The binder covers a helical surface of CsiR, an HTH-type transcriptional repressor from Mycobacteriales, where leucines, alanines and threonines lie among charged side chains. It is a nanobody of 115 residues, numbered here sequentially along the chain, as is the target. All structures and changes in binding are computed, and none has been measured.

Target sequence: MSRTFRYRRLINELRANRSGHDQTSVLDGLRRAILEGAAPPGSMIPISEVADTYQISPIPVREALKTLVAEGLVNHRANGGYLVAQLTLPELREIYFTRGVLERAALAQAAALATPADLDRALAEHELLQQATIDGDARAFHLHSRRFHRALVVPCGMHRLLHMFEATWNLTEPFQVMRTVSASDQLQLHADHEAMITAVARRDTEGLLAVATTHHDRLESVIVAAAGQLDVIAET

Starting nanobody: EVQLVESGGGLVQTGDSLRLSCAASGSDFIIVTMAWFRQAPGKQRELVARVNIAGRAKYADFAKVRFTISRDTAKQTVYLQMSSLRPEDTAVYYCAVYRGLKEYWGQGTQVTVSS

Predicted complex (target, then binder):
């Protein structure tokens, strides 16, 4: 009975993904559910219940989990099953460092190439972020924070760089870190976003990179300070 | 701090046109989004139109056909061109801007449309 409660969010999310217009594989369904936080870091993936949900054997579920291990989203225990990957605080810092390096490189190119339409797409995500703060909608704030950053870097046109950038976001996404950001800190992050938007509009690459660095450092400091509250951060 | 000065209101006849303007000053940054709101006597303040730094405008349904919002980013000024005015457009018109979630409002300019 308590095991069934433990997996209820995951299973409900997997069923919702199957019942939409876009039928997904068990791999895509598991990845999406993990990234959305339906299976928090450190939780076990119940292979037989997943297989039952998809009406398939356990074999393709295990194959999907092996792929997720290769992606860094799942860990395989020697004597156990598969768990949503955990991170230590040093590993979290390393991922944020790597993401910051990739983001600044992408922004340098994007600032030179962004069109008014590109800028408008980033503004649309910023408006949704502002609405999420007004509504107290931590889930929407988390979602649109990532989409804002993506919208600013996409104009760089460097698809391999963008792929690596997205991979660094995927590694931290299951932790739902932006949901832990206080309303006070959200206001400062909104101001950072507006400074970045202004720099893009002015074609001010140096100013953009300076604001982006400050914004990244602010975000990392907030996440590190909250790390003990994130329950799912591994010790060591 | 951001300071907003509206102008261009007044008394006009049904069918007339008016152009409102609002100049923003005292900001270190270019304002990302600028908007016009209006408040008729006894009614709630309502959005008329807004325009962002990329030039995209959004309009309330009543404003879509008859009103045009525009901005001059170099002057940090937003305009509202109102045409085919009707008595129901009678209201105080307010300029608004946002920095983060902090709202800045002008004092408003009265528009009165007589029949």
């Amino acid at each position: 009975m308590s095991r069934t409660f433990r997996y209820r969010r995951l299973i409900n999310e997997l069923r919702a993904n199957r019942s939409g217009h876009d039928q997904t594989s068990v791999l895509d369904g598991l990845r999406r559910a993990i990234l959305e936080g339906a299976a928090p870091p450190g939780s076990m993936i119940p292979i037989s219940e997943v297989a039952d949900t998809y009406q398939i054997s356990p074999i393709p579920v295990r194959e999907a989990l092996k792929t997720l291990v290769a992606e860094g989203l799942v860990n395989h225990r020697a004597n156990g099953g598969y768990l949503v990957a955990q991170l230590t605080l040093p590993e979290l810092r390393e991922i944020y460092f790597t993401r910051g390096v990739l983001e600044r490189a992408a922004l340098a190119q994007a600032a030179a190439l962004a069109t008014p339409a590109d800028l408008d797409r980033a503004l649309a995500e910023h408006e949704l972020l502002q609405q999420a703060t007004i509504d107290g909608d931590a889930r929407a704030f988390h979602l649109h924070s990532r989409r804002f950053h993506r919208a600013l870097v996409v104009p760089c046109g460097m698809h391999r760089l963008l792929h690596m950038f997205e991979a660094t976001w995927n590694l931290t996404e299951p932790f739902q870190v932006m949901r832990t950001v206080s309303a006070s800190d959200q206001l400062q992050l909104h101001a950072d976003h507006e400074a970045m938007i202004t720099a893009v509009a002015r074609r001010d690459t140096e100013g953009l990179l300076a604001v982006a660095t400050t914004h990244h450092d602010r975000l990392e400091s907030v996440i590190v300070a909250a790390a003990g509250q994130l329950d799912v951060i591994a010790e060591t | 701090e951001v300071q907003l000065v509206e102008s261009g209101g007044g008394l006009v006849q049904t069918g007339d046109s008016l152009r409102l303007s609002c100049a923003a000053s005292g900001s270190d940054f270019i304002i990302v989004t600028m908007a016009w709101f209006r408040q008729a006597p006894g009614k709630q303040r309502e959005l008329v139109a807004r325009v962002n730094i990329a030039g995209r405008a959004k309009y309330a349904d009543f404003a879509k056909v008859r009103f045009t919002i525009s901005r001059d980013t170099a002057k940090q000024t937003v305009y509202l061109q109102m045409s085919s005015l009707r008595p129901e457009d009678t209201a105080v018109y307010y300029c608004a801007v946002y920095r983060g979630l902090k709202e800045y409002w002008g004092q408003g300019t009265q528009v009165t449309v007589s029949s």

In the starting model, the binder's CDR1 lies against target E194, T198 and R202. CDR2 meets L119, D120, L123, E127 and A201, while CDR3 reaches from Q130 and I134 across to L187 and H190. Each round makes a pair of changes to the parent sequence, meaning the best design so far. Changes always refer to the binder, and the residues they touch belong to the target.

The first round makes F29K/R99H. F29, in CDR1, has no steady contact with the target, and R99, in CDR3, only grazes E194. The mutant should bind less avidly than the parent sequence, which is kept. It cannot be placed on the target with confidence, and the sparse original contacts do not explain the loss.

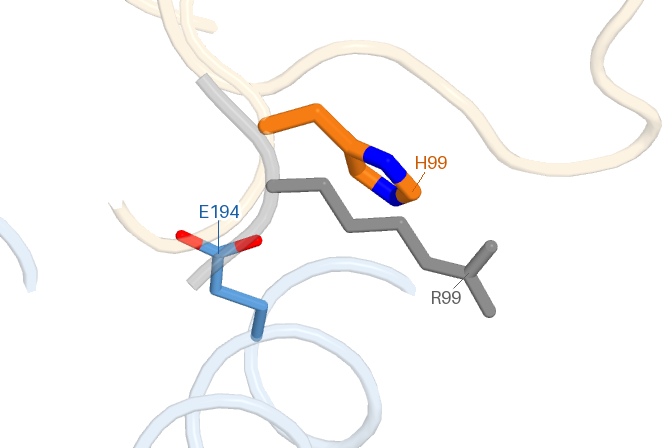
R99H beside target E194, with the old side chain in gray, the new one in orange and target residues in blue, as in all the close-ups. Only one of the repeated predictions is pictured each time, with dashes for its possible hydrogen bonds; the description keeps to bonds found in a majority of the models.

Next comes D28Y/F29Y, both in CDR1, where D28 brushes R202 and F29 has no lasting partner. At a quick pass, the pair is predicted to hurt binding, and it is dropped. Again no reliable pose emerges. Neighboring tyrosines may be awkward for this loop, but that is a guess.

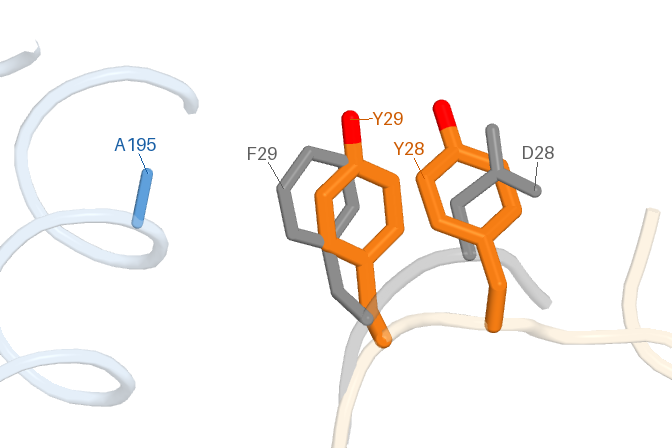
D28Y/F29Y near target A195.

R99Q/L101F turns to CDR3. R99 lies at the edge of E194, while L101 nestles among Q130, T133, I134, L187 and H190. Computed against the parent sequence, the outcome is negative for binding, so the parent stays. The mutant's position is uncertain. A rigid aromatic ring may fit poorly where leucine sat, though losing the positive charge near E194 could also matter.

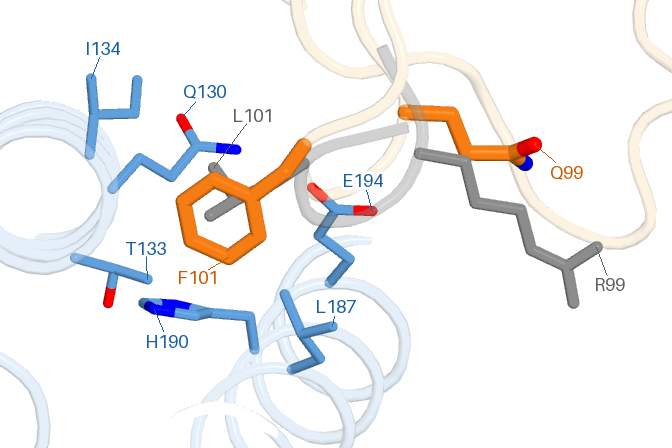
R99Q/L101F with target Q130, T133, I134, L187, H190 and E194.

A54V/G100A enlarges two small residues. A54, in CDR2, rests on L119 and D120, and G100, in CDR3, forms backbone hydrogen bonds with Q130 and E194. This mutant should bind far more avidly, and it becomes the parent sequence. V54 keeps the old contacts and adds L123. A100 gives up the bond to Q130 but retains the one to E194 and packs against H190 and A191, while I53 picks up T198. Both changes plausibly fill small gaps with nonpolar carbon, and alanine may also steady the loop, but their shares cannot be separated.

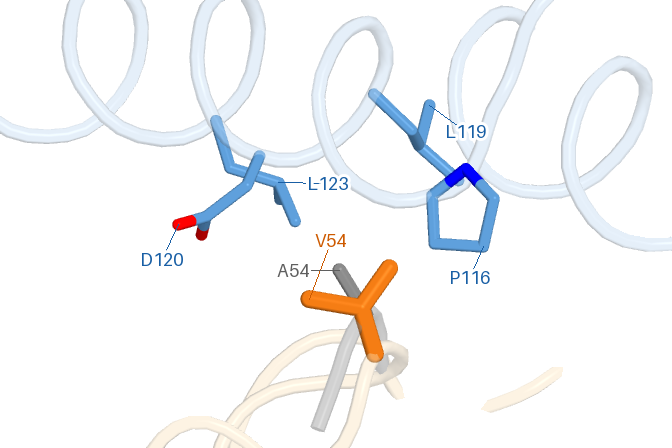
A54V with target P116, L119, D120 and L123.

The following round tries R56M/Y98F. R56, in CDR2, lies against D120 and forms a salt bridge with it, whereas Y98, in CDR3, barely reaches E194. The prediction is that this hurts binding badly, and the parent sequence is retained. No trustworthy complex is available to inspect. Methionine offers a carboxylate neither charge nor a hydrogen bond donor, which is a likely cause, although the lost tyrosine hydroxyl cannot be excluded.

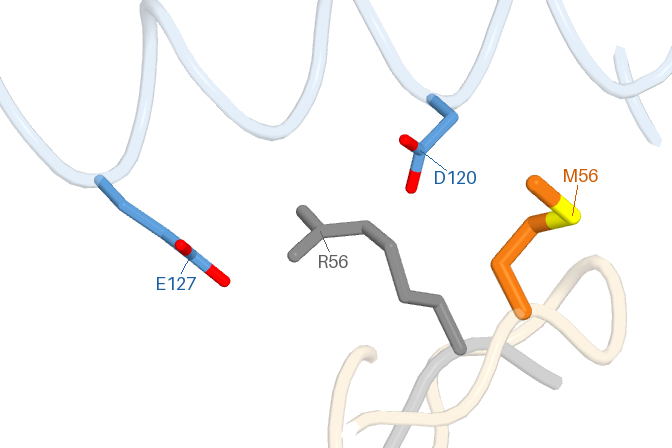
R56M near target D120 and E127.

A100R/L101N changes adjacent CDR3 residues. A100 touches H190 and A191 and bonds to E194 through its backbone, and L101 occupies the patch around I134 and L187. The computed outcome is strongly negative for binding, and neither change is kept. With no dependable pose, the reason must be inferred: arginine may be too long for a space that suits alanine, and asparagine brings a polar amide to partly nonpolar surroundings.

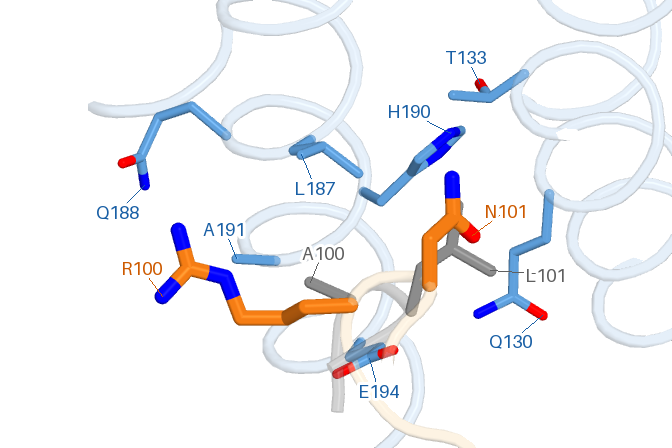
A100R/L101N with target Q130, T133, L187, H190, A191 and E194.

Back in CDR1, the changes are F29I/I30L. In the current parent, F29 skims T198, and I30 packs against T198 and R202. The mutant should bind more avidly and is carried forward. I29 now lies on E194 and A195, while L30 keeps its predecessor's contacts and adds a backbone hydrogen bond to T198. The D28 backbone also bonds to R202, V32 reaches L123, and I53 trades T198 and A201 for L119. These aliphatic side chains seem to let the loop settle more closely against the helix.

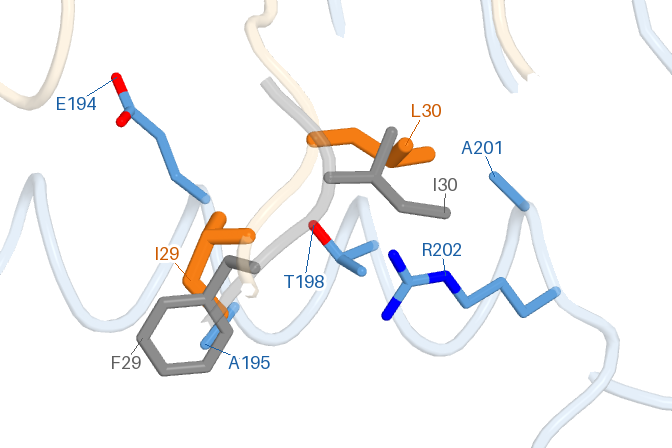
F29I/I30L with target E194, A195, T198, A201 and R202.

V32P/Y98R spans CDR1 and CDR3. V32 contacts L123, H126 and E194, and Y98 now has no steady partner. This pair is expected to help binding, and the mutant becomes the parent sequence. P32 keeps H126 and E194, and R98 lightly touches Q130, I134 and E194. I29 gains T198, but the D28 hydrogen bond goes, as do the contacts of I53 with L119 and V54 with L123. The contacts alone do not explain the gain. Proline may stiffen the loop, or arginine may benefit from the acidic surface nearby.

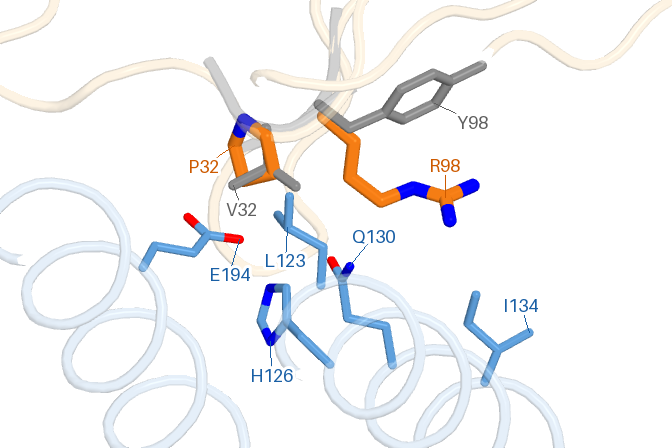
V32P/Y98R with target L123, H126, Q130, I134 and E194.

In CDR2, I53L/K58E alters a residue that packs on L123 and a lysine that began in a salt bridge with E127 but now hardly touches it. Computed binding comes out about flat, so the parent sequence stands. L53 contacts both L119 and L123, and E58 has no stable partner. V54 regains L123, while P32 loses H126. Leucine appears to do much the same job as isoleucine, and position 58 is probably too loosely engaged by now for a charge reversal to cost much.

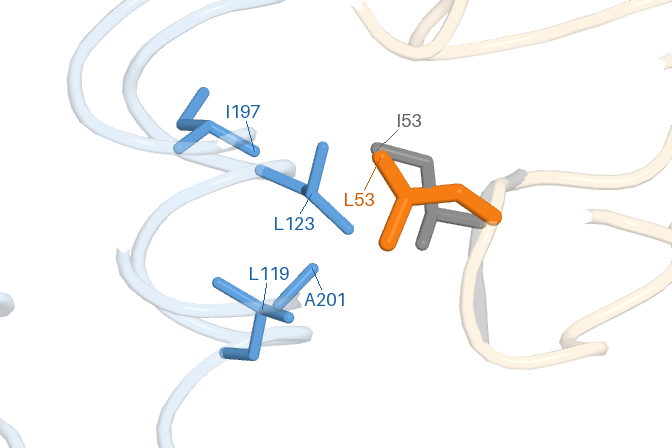
I53L with target L119, L123, I197 and A201.

R50Y/N52Y also falls in CDR2. R50 forms a salt bridge with E127, and N52 hydrogen bonds to D120 while packing on L123. The mutant should bind far less avidly than the parent sequence and is discarded. Its placement cannot be trusted, but the chemistry suggests a reason. Tyrosine cannot replace arginine's charge, and its ring is much larger than asparagine's amide, so either change could disrupt the fit against these acidic residues.

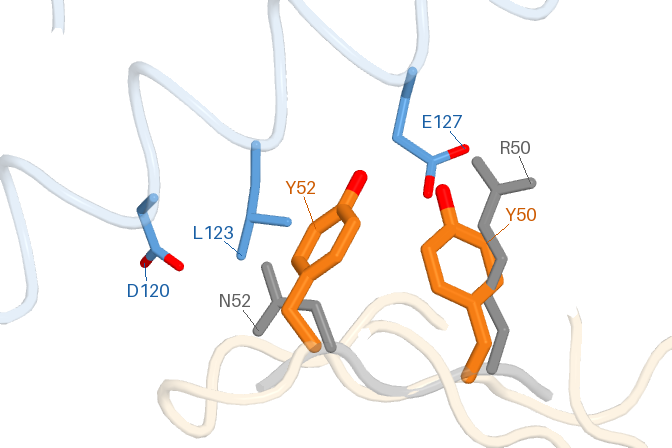
R50Y/N52Y with target D120, L123 and E127.

I53G/V54A shortens neighboring CDR2 side chains. I53 sits on L123, and V54 now covers P116, L119 and D120. The pair is predicted to hurt binding, leaving the parent sequence in place. G53 only brushes L119 and L123, and A54 no longer reaches P116. Farther away, I29 loses A195, L30 loses R202 and A100 loses H190, although the D28 backbone bond to R202 returns. Removing nonpolar bulk here probably loosens the interface as a whole.

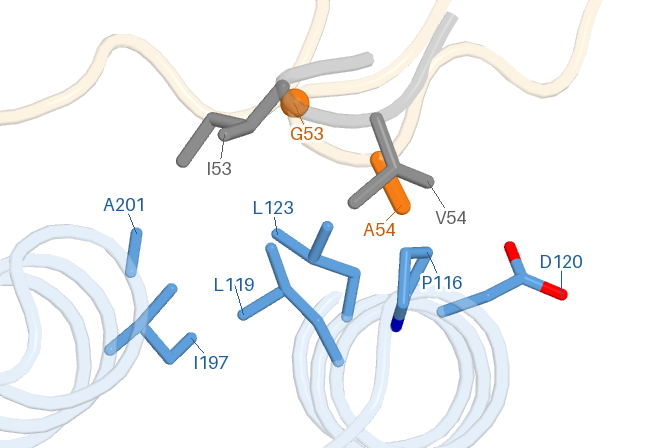
I53G/V54A with target P116, L119, D120, L123, I197 and A201.

The next changes are I29L/L101G. I29 rests on A195 and T198, and L101 still packs among Q130, T133, I134, L187 and H190. The computed outcome is roughly neutral, and the parent sequence is unchanged. L29 keeps the same partners. G101 loses the leucine's packing but makes a backbone hydrogen bond to Q130, while R98 packs on Q130 and bonds to Q131, and D28 bonds to R202. These new interactions may offset the loss. Despite its many contacts, L101 appears dispensable in this setting.

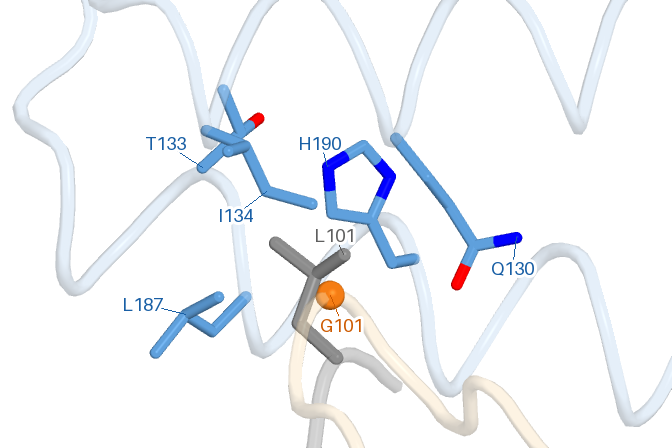
L101G with target Q130, T133, I134, L187 and H190.

I29H/V54E puts polar side chains at positions that pack against A195 and T198 in one case, and P116, L119 and D120 in the other. This mutant should bind much less avidly, and it is set aside. H29 holds only A195, and E54 keeps P116 and L119 but loses D120. Glutamate is probably repelled by that aspartate and poorly suited to its nonpolar neighbors, though histidine may share the blame. The D28 bond to R202 appears here too, so it is a poor guide to the outcome.

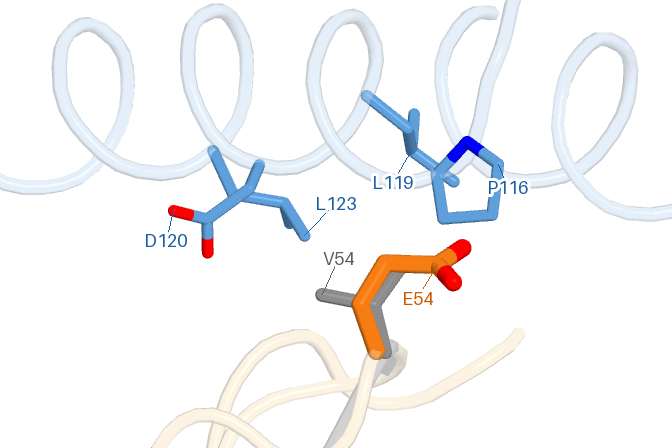
V54E with target P116, L119, D120 and L123.

R56N/R98Y replaces the arginine that pairs with D120 and the one that grazes Q130, I134 and E194. Predicted binding seems about the same, and the parent sequence is kept. N56 packs on D120 and hydrogen bonds to it, while Y98 makes no steady contact. D28 again bonds to R202, and P32 loses H126. Together with the methionine variant, this suggests that position 56 needs a hydrogen bond donor more than a charge. It also hints that R98 contributes little, though neither change is tested alone.

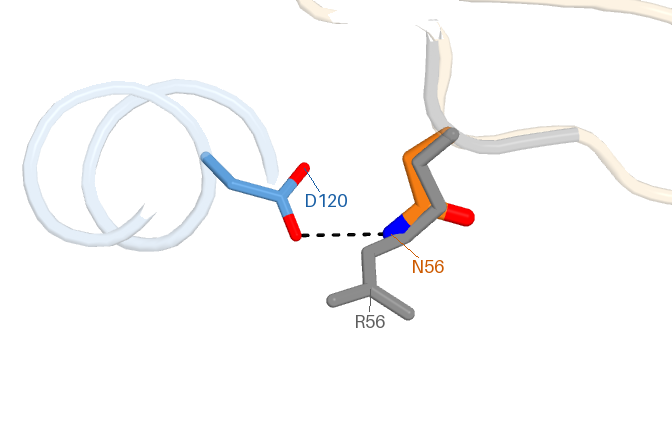
R56N beside target D120.

The best design overall is therefore the one made in round eight, carrying F29I/I30L/V32P/A54V/Y98R/G100A. It is predicted to bind far better than the starting nanobody, and its interface is modelled with confidence.

Final nanobody: EVQLVESGGGLVQTGDSLRLSCAASGSDILIPTMAWFRQAPGKQRELVARVNIVGRAKYADFAKVRFTISRDTAKQTVYLQMSSLRPEDTAVYYCAVRRALKEYWGQGTQVTVSS

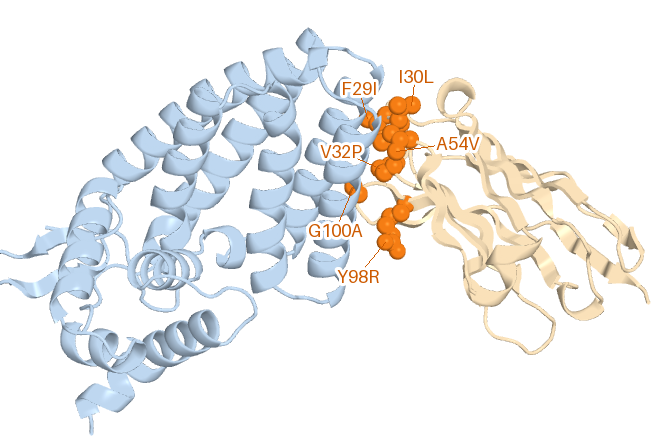
The whole final complex, with the target in pale blue, the binder in pale orange and the side chains that differ from the start as orange spheres.

On this target, the predictions favor compact nonpolar packing alongside polar partners for the acidic residues, with the caveat that every change is judged in a pair. In CDR1, they favor isoleucine or leucine at binder position 29 against target A195 and T198, leucine at 30 against T198 and R202, and proline at 32 against H126 and E194. In CDR2, isoleucine or leucine at 53 and valine at 54 cover the patch of P116, L119 and L123. Around them, R50 pairs with E127, while N52 and a donor at 56, either arginine or asparagine, serve D120. In CDR3, alanine at 100 fits against H190 and A191 with its backbone bonded to E194, and leucine at 101 fills the site by I134 and L187, although glycine is tolerated there. Positions 58 and 98 look more forgiving.

The changes to avoid, going by the pairs predicted to weaken binding, are tyrosines at 50 and 52, methionine at 56, an acid at 54, and trimming 53 and 54 together. Lysine, tyrosine or histidine at 29, replacement of R99, arginine at 100, and phenylalanine or asparagine at 101 also occur only in designs expected to bind less well.